Substitutions in a minibinder against a Salvia phosphotransfer protein

The target was the histidine-containing phosphotransfer protein from Salvia.

Target sequence: MDFKSMDTKALHSLLIDSIHELEKQKFVDHHFRECHSLKEDNGLSFFLDLILIFLSDVESAVNEMEKAMNQEVVDFNQIYSYYIKLKGSSACIGACRITSTCSNLRYAIDNKSKEGCVQTISLMKDEYNGLNDQLSNIIKIEQELVSRATGQEQRDVIIRGVDGCRNI

Starting binder sequence: MSKEEKLESMLKILKNVGPGIPFIQKIFLNKVKRYLKEFDKDDPDSKEKIKDFLEHLDEILVDVIKDADDLLKRMLED

Backbone model:
């Protein structure tokens, strides 16, 4: 889909529709659209930044937990610390499928089950990949909207005689 | 496990958990700012959003603190 050819109002409508569709399919819950609404008070990049930080945190935690499973002795307290981080952040942004895998991970930690942890980390990785694929268009739309706003702000600064562009 | 090894493990755990708290706080603080700006006592949507926010705050932030405390207690029991 060519988002650069769409006008800005059409992109905003497509973004809202895309968020509602993800919520309808239960890839996210209502907290996700509420996080989107916060950009009205925090700048256009706010929602994009939350998404990218969250996805990076899940990927990093999954990679580190996989490494921990390859150790001769499994450190379940290390896995528990990643569980705490991911449960909180996923619930907060509304990534409800990842939140659900955190419950499975907690059960495996409490039983000190290496096999349970390996299975749940694999499930979490699958849910991360699925969410990442589903967010692809939302990320591209957000990136385009932010790019348009940044270009407009830079042009407005130059016109008003504020020299913030030392090399432009 | 030696006292020094326990402290090192606790620092590693705090480094994993710690960055998650600022992410959560950023969302909650901005939700508070939004509700204070837009609150209308005569609008039932305003009251429902505050109720949902307080339940969400309790569920997430309180549980993070409880789980972090539980983890530290497990580590101290040897």
């Amino acid at each position: 889909m060519d988002f650069k050819s769409m006008d800005t109002k059409a992109l905003h409508s497509l973004l809202i529709d895309s968020i509602h569709e993800l919520e309808k399919q239960k890839f996210v819950d209502h907290h996700f659209r509420e996080c989107h609404s916060l950009k009205e008070d925090n700048g256009l990049s706010f929602f994009l930044d939350l998404i990218l930080i969250f996805l990076s945190d899940v990927e990093s935690a999954v990679n580190e937990m996989e490494k921990a499973m390859n150790q001769e002795v499994v450190d379940f307290n290390q896995i528990y610390s990643y569980y705490i981080k991911l449960k909180g952040s996923s619930a907060c942004i509304g990534a409800c499928r990842i939140t659900s895998t955190c419950s499975n991970l907690r059960y495996a930690i409490d039983n000190k089950s290496k096999e349970g942890c390996v299975q749940t980390i694999s499930l979490m990785k699958d849910e991360y990949n699925g969410l990442n694929d589903q967010l692809s268009n939302i990320i591209k739309i957000e990136q385009e909207l932010v790019s348009r706003a940044t270009g407009q702000e830079q042009r407005d600064v130059i016109i008003r005689g504020v020299d913030g562009c030392r090399n432009i | 496990m030696s006292k020094e090894e326990k402290l090192e493990s606790m620092l590693k755990i705090l480094k994993n958990v710690g960055p998650g708290i600022p992410f959560i706080q950023k969302i909650f603080l901005n939700k508070v700012k939004r509700y204070l700006k837009e609150f209308d006592k005569d609008d039932p949507d305003s009251k429902e959003k505050i109720k949902d926010f307080l339940e969400h705050l309790d569920e997430i932030l309180v549980d993070v603190i409880k789980d972090a405390d539980d983890l530290l207690k497990r580590m101290l029991e040897d």

Every structure and every effect on binding described here came from computation, not from an experiment.

Predicted binding of the starting design, given D67E, dropped sharply. On the binder's second helix, D67 had rested against target Y80 and I84 and formed salt bridges with K87 and R106. Glutamate keeps the charge but adds a methylene, so the extra length may have fitted poorly. The mutant could not be placed reliably on the target, and the substitution was discarded.

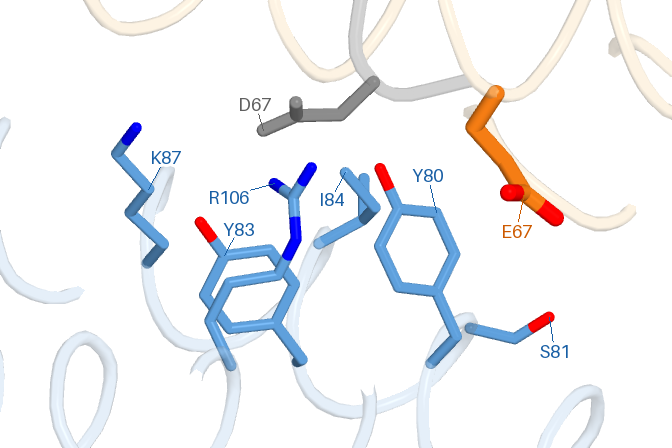
Binder D67E is shown with target Y80, I84, K87 and R106, the old side chain in gray, the new one in orange and target residues in blue. Here and below, any dashes link polar atoms that lie close in one sampled model; the text follows the consensus of the predictions, so the two can differ.

For the I27A mutant, the computed strength of binding shrank greatly. I27, on the binder's first helix, had nestled among target C35, L50, C92 and I93. No dependable complex emerged, but a lone methyl group probably left this hydrophobic patch underfilled. Isoleucine stayed.

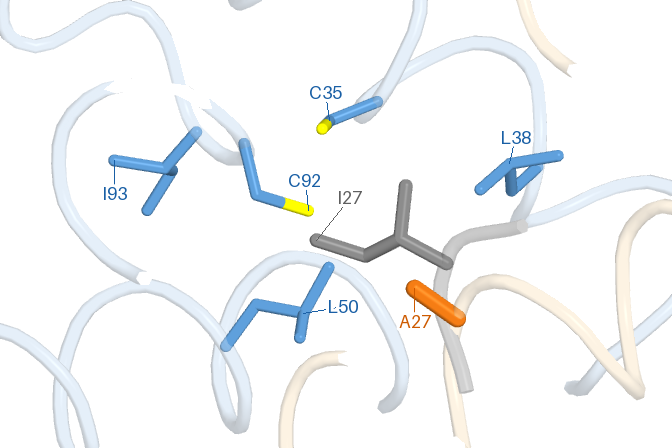
Binder I27A is shown with target C35, L38, L50, C92 and I93.

Modelled binding with L71Y worsened severely. Binder L71, on the second helix, had lain against target N77, Y80, S81 and I84. A rigid aromatic ring may not fit a site that suits leucine, although the mutant's placement was too uncertain to show this. The starting design remained the best so far.

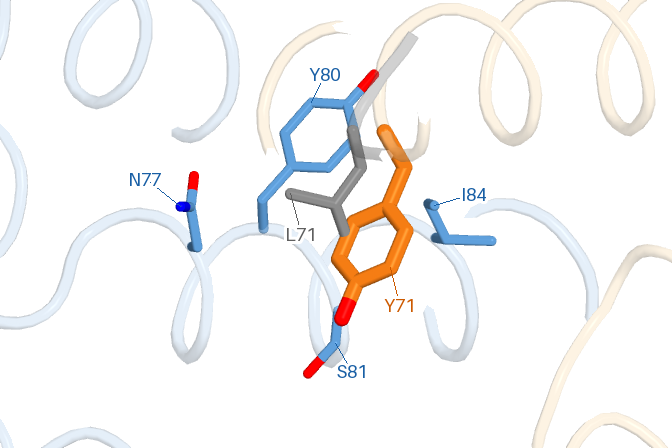
Binder L71Y is shown with target N77, Y80, S81 and I84.

R34Y gave a better predicted binder. On the first helix, arginine had touched target S37, hydrogen-bonded to its backbone and formed salt bridges with E40 and D41. Tyrosine traded all of these for packing against target L38. Exposed salt bridges compete with water, so covering a nonpolar side chain may have been worth more. R34Y was carried forward.

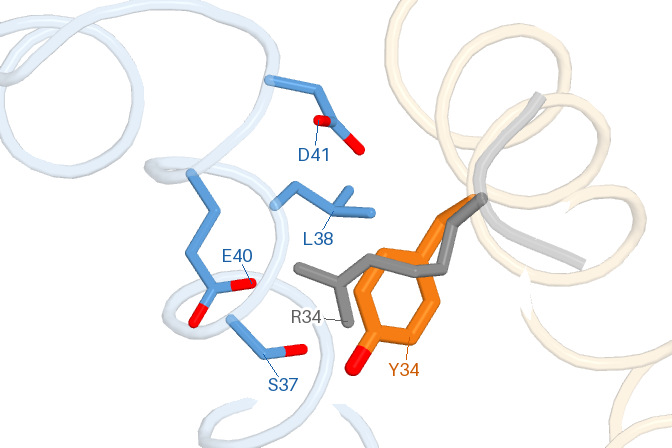
Binder R34Y is shown with target S37, L38, E40 and D41.

Given I60V on top of that, expected binding rose. On the second helix, isoleucine had pressed against target A91 and C92, whereas valine only grazed them and G88. The contacts alone did not explain the gain, though a smaller side chain may have eased crowding. The best design so far now carried R34Y and I60V.

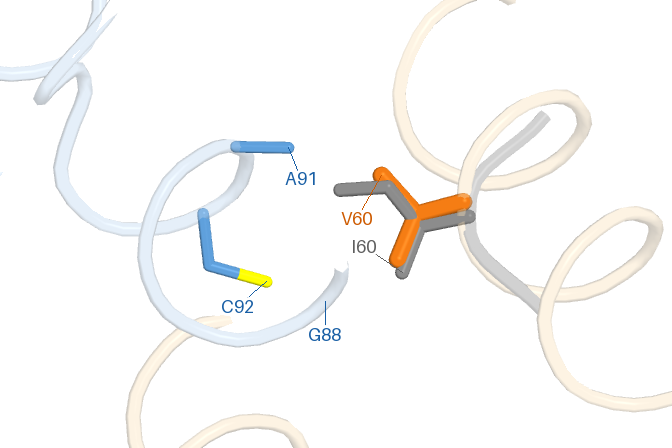
Binder I60V is shown with target G88, A91 and C92.

For the mutant combining V17D and D52Q, predicted binding strength persisted at about the same level. On the first helix, position 17 exchanged packing against target I84 for a salt bridge with K85. On the second, position 52 lost its hydrogen bond and packing with target H30, but no longer put a negative charge beside target E34. Binder K31 also gained a hydrogen bond to target H31. Gains and losses may have cancelled, and neither substitution was kept.

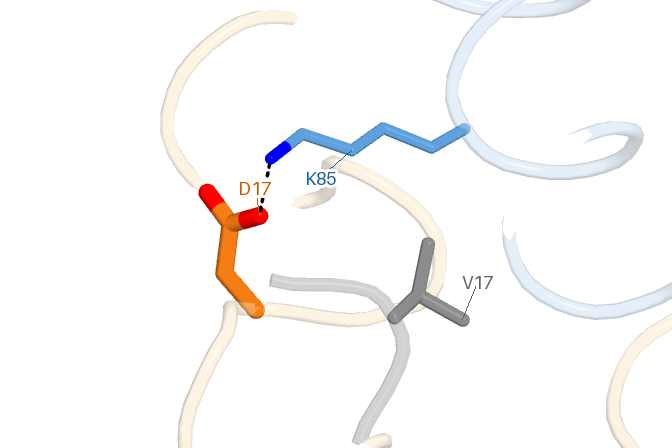
Binder V17D is shown with target K85, with the old binder laid onto the new pose.

Computed binding with K31L roughly held. Leucine preserved this first-helix position's contact with target L38 but gave up the salt bridge to target E34, suggesting that the charge pair was dispensable. Other contacts shifted both ways: binder F53 met target H31, for example, while binder N30 lost its hydrogen bond to target N42. Lysine was retained.

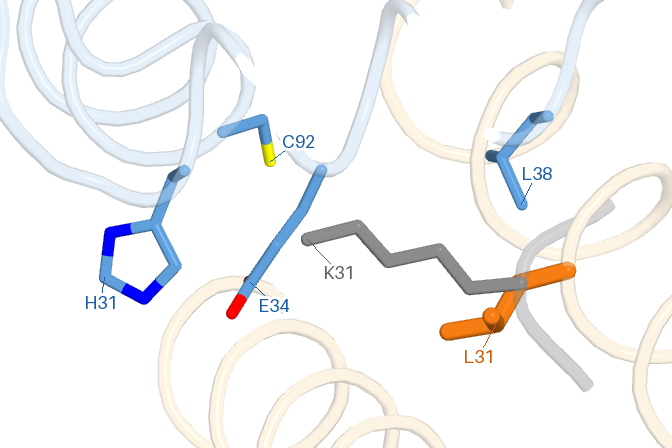
Binder K31L is shown with target H31, E34, L38 and C92.

I24L with L71F made a far worse predicted binder. On the first helix, I24 had covered target G88 and C92, while binder L71 had occupied its site by target Y80 and I84. The mutant had no trustworthy bound arrangement. Trouble with a ring at 71 would echo L71Y, but the altered branching at 24 could also have been responsible. Both were dropped.

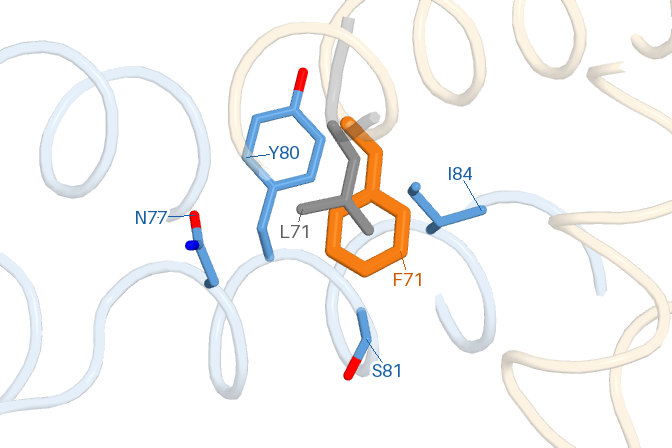
Binder L71F is shown with target N77, Y80, S81 and I84.

Modelled binding, given L71M, dropped. Methionine still reached target Y80, S81 and I84 but not N77, and neighbouring binder D70 lost its contacts with target Y80 and its salt bridge to R106. Leucine's compact, branched shape seemed to seat this end of the helix better than a flexible chain or a ring, and it stayed.

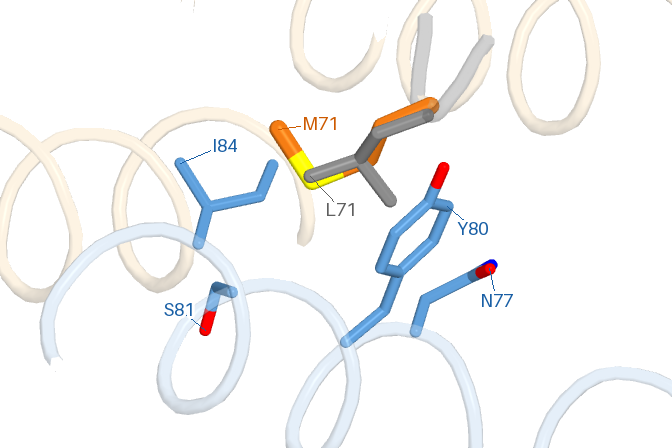
Binder L71M is shown with target N77, Y80, S81 and I84.

For the V60T mutant, the expected strength of binding was little changed. Threonine settled against target A91 and C92, which valine had only brushed. Among other shifts, binder E59 gained a backbone hydrogen bond to target K87, and binder Y34 lost touch with target L38. Threonine is about as large as valine, so size may have mattered more here than polarity. Valine was kept.

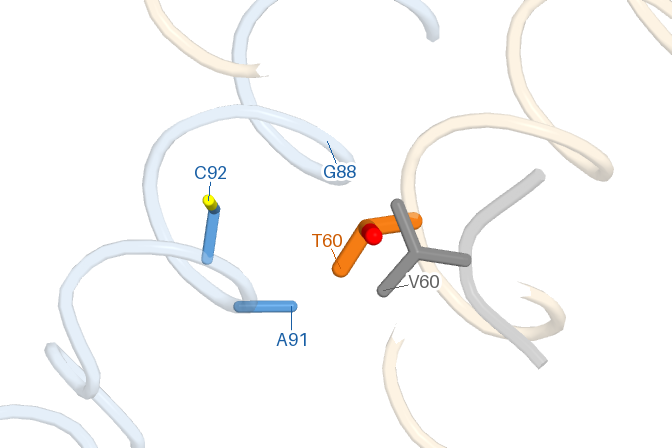
Binder V60T is shown with target G88, A91 and C92.

Predicted binding with F23Y held about steady. On the first helix, F23 had sat among target L50, I53, F54, S89 and I93. Tyrosine added a hydrogen bond to the L50 backbone but lost F54 and I93, perhaps an even trade of nonpolar packing for a polar bond. The best design so far was unchanged.

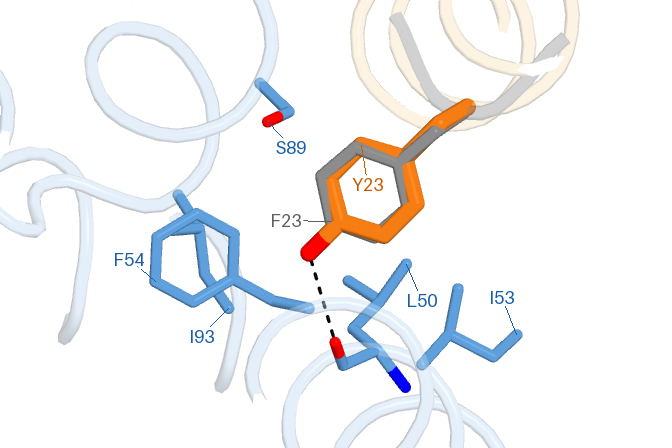
Binder F23Y is shown with target L50, I53, F54, S89 and I93.

H56S produced a much worse binder in the prediction. On the second helix, H56 had packed against target H31 and A91, hydrogen-bonding to H31 and to the A91 backbone. Serine scarcely reached H31, and binder D52 lost its hold on target H30. Although binder D67 gained a salt bridge to target K87, serine was probably too short to replace a ring that both filled space and made hydrogen bonds. Histidine stayed.

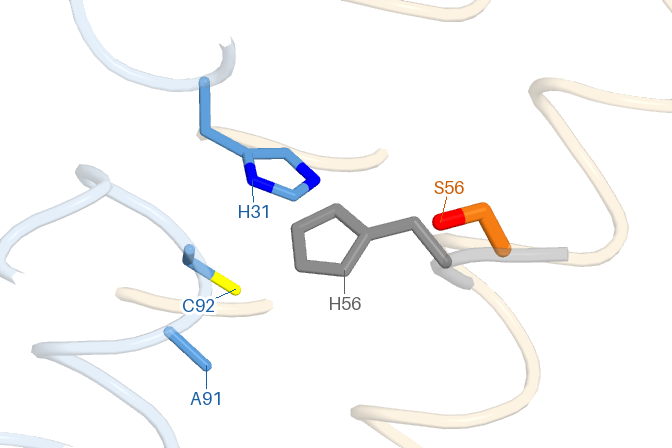
Binder H56S is shown with target H31, A91 and C92.

Given D52N and M75I, computed binding stayed about level. Asparagine removed the like charge near target E34 but also the contacts with H30, and binder K31 again gained a hydrogen bond to target H31. Late in the second helix, isoleucine touched target N77 as methionine had. The effects at 52 may once more have offset each other, and neither substitution was adopted.

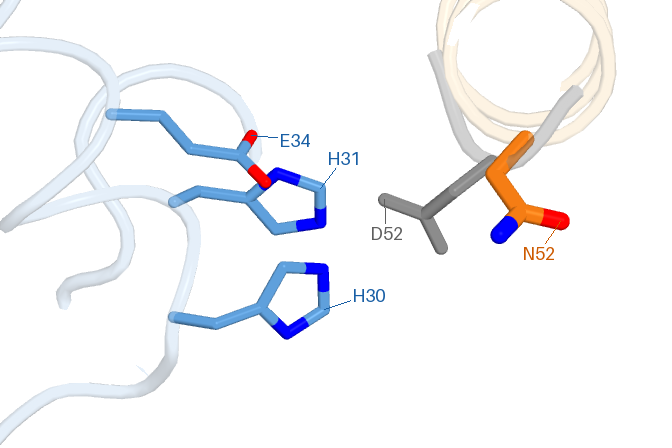
Binder D52N is shown with target H30, H31 and E34.

For the mutant with P19S and Y35F, both on the first helix, predicted binding strength grew. Proline had only skimmed target K85, whereas serine hydrogen-bonded to it. Binder Y35 had made marginal contact with target E34, and phenylalanine made no lasting contact. Binder I13 also gained packing against target N77 and Q78. A polar partner for the lysine was a plausible contributor, but neither substitution was tested alone. Both joined the best design so far.

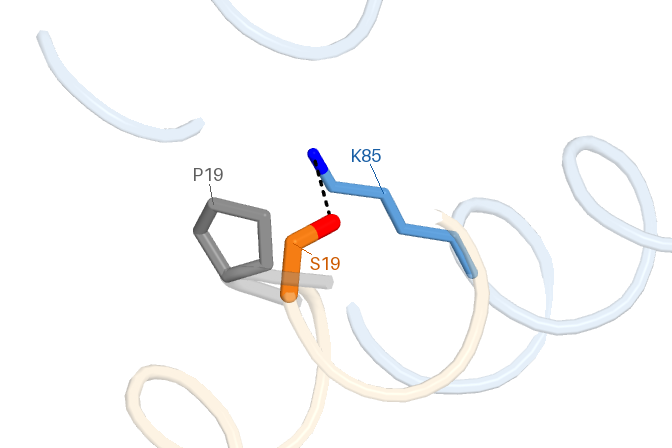
Binder P19S is shown with target K85.

Modelled binding with I27V and N30A more or less held. Valine kept target L50 and C92 but lost C35 and I93. A helical turn away, alanine kept target L38 and F46 but lost the hydrogen bond to N42. New contacts, from binder F23 to target C92 and binder K33 to target D41, may have compensated. Unlike alanine at 27, valine apparently retained enough bulk. The pair was not carried forward.

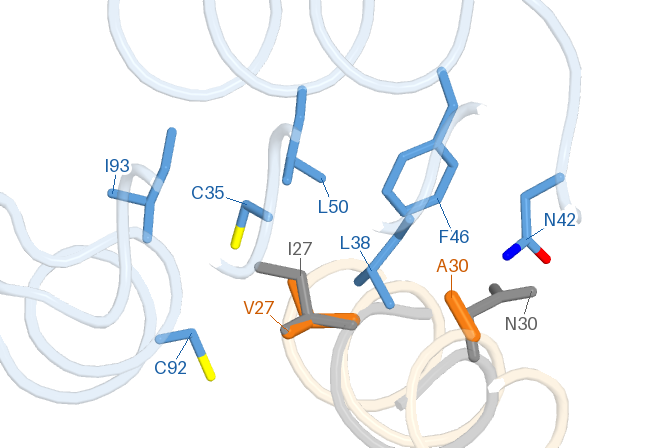
Binder I27V and N30A are shown with target C35, L38, N42, F46, L50, C92 and I93.

I24F with N30V yielded a far worse computed binder. Phenylalanine reached target S89 as well as G88 and C92, while valine touched target L38, N42 and F46 without the hydrogen bond to N42. Binder I27 lost target I93, and binder H56 lost target A91. The ring may have wedged the surfaces apart, or the beta-branched valine may have suited the helix poorly; the two effects could not be separated. Both substitutions were discarded.

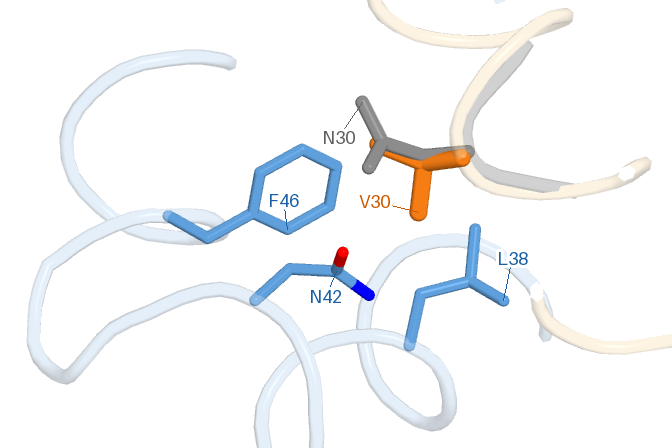
Binder N30V is shown with target L38, N42 and F46.

The best design overall carried P19S, R34Y, Y35F and I60V. It was predicted to bind far better than the starting design, and its interface was modelled with confidence.

Final binder sequence: MSKEEKLESMLKILKNVGSGIPFIQKIFLNKVKYFLKEFDKDDPDSKEKIKDFLEHLDEVLVDVIKDADDLLKRMLED

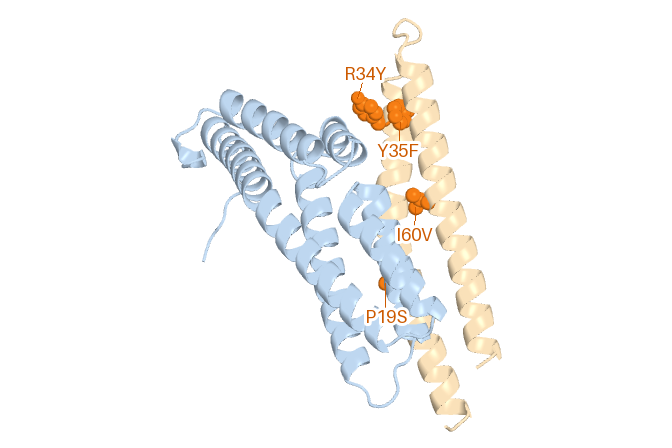
The whole final complex is shown with the target in pale blue, the binder in pale orange and the side chains that differ from the start as orange spheres.

On the binder's first helix, the predictions favored hydrophobic F23, I24 and I27 over the target surface around L50, G88, C92 and I93, and tyrosine rather than arginine at 34, against target L38. Serine at 19, facing target K85, helped when paired with phenylalanine at 35. On the second helix, they favored histidine at 56 against target H31 and A91, a valine-sized side chain at 60, and the short acidic D67 and branched L71 against target Y80 and I84.

Within the binder, tyrosine at 23, leucine at 31 and threonine at 60 were tolerated, as were valine at 27 and amides at 52 in double mutants. The predictions argued against cutting 27 to alanine or 56 to serine, lengthening 67 to glutamate, or replacing L71 with tyrosine or, less severely, methionine. Both mutants that altered I24 also fared badly, though each carried a second substitution that may have caused the loss.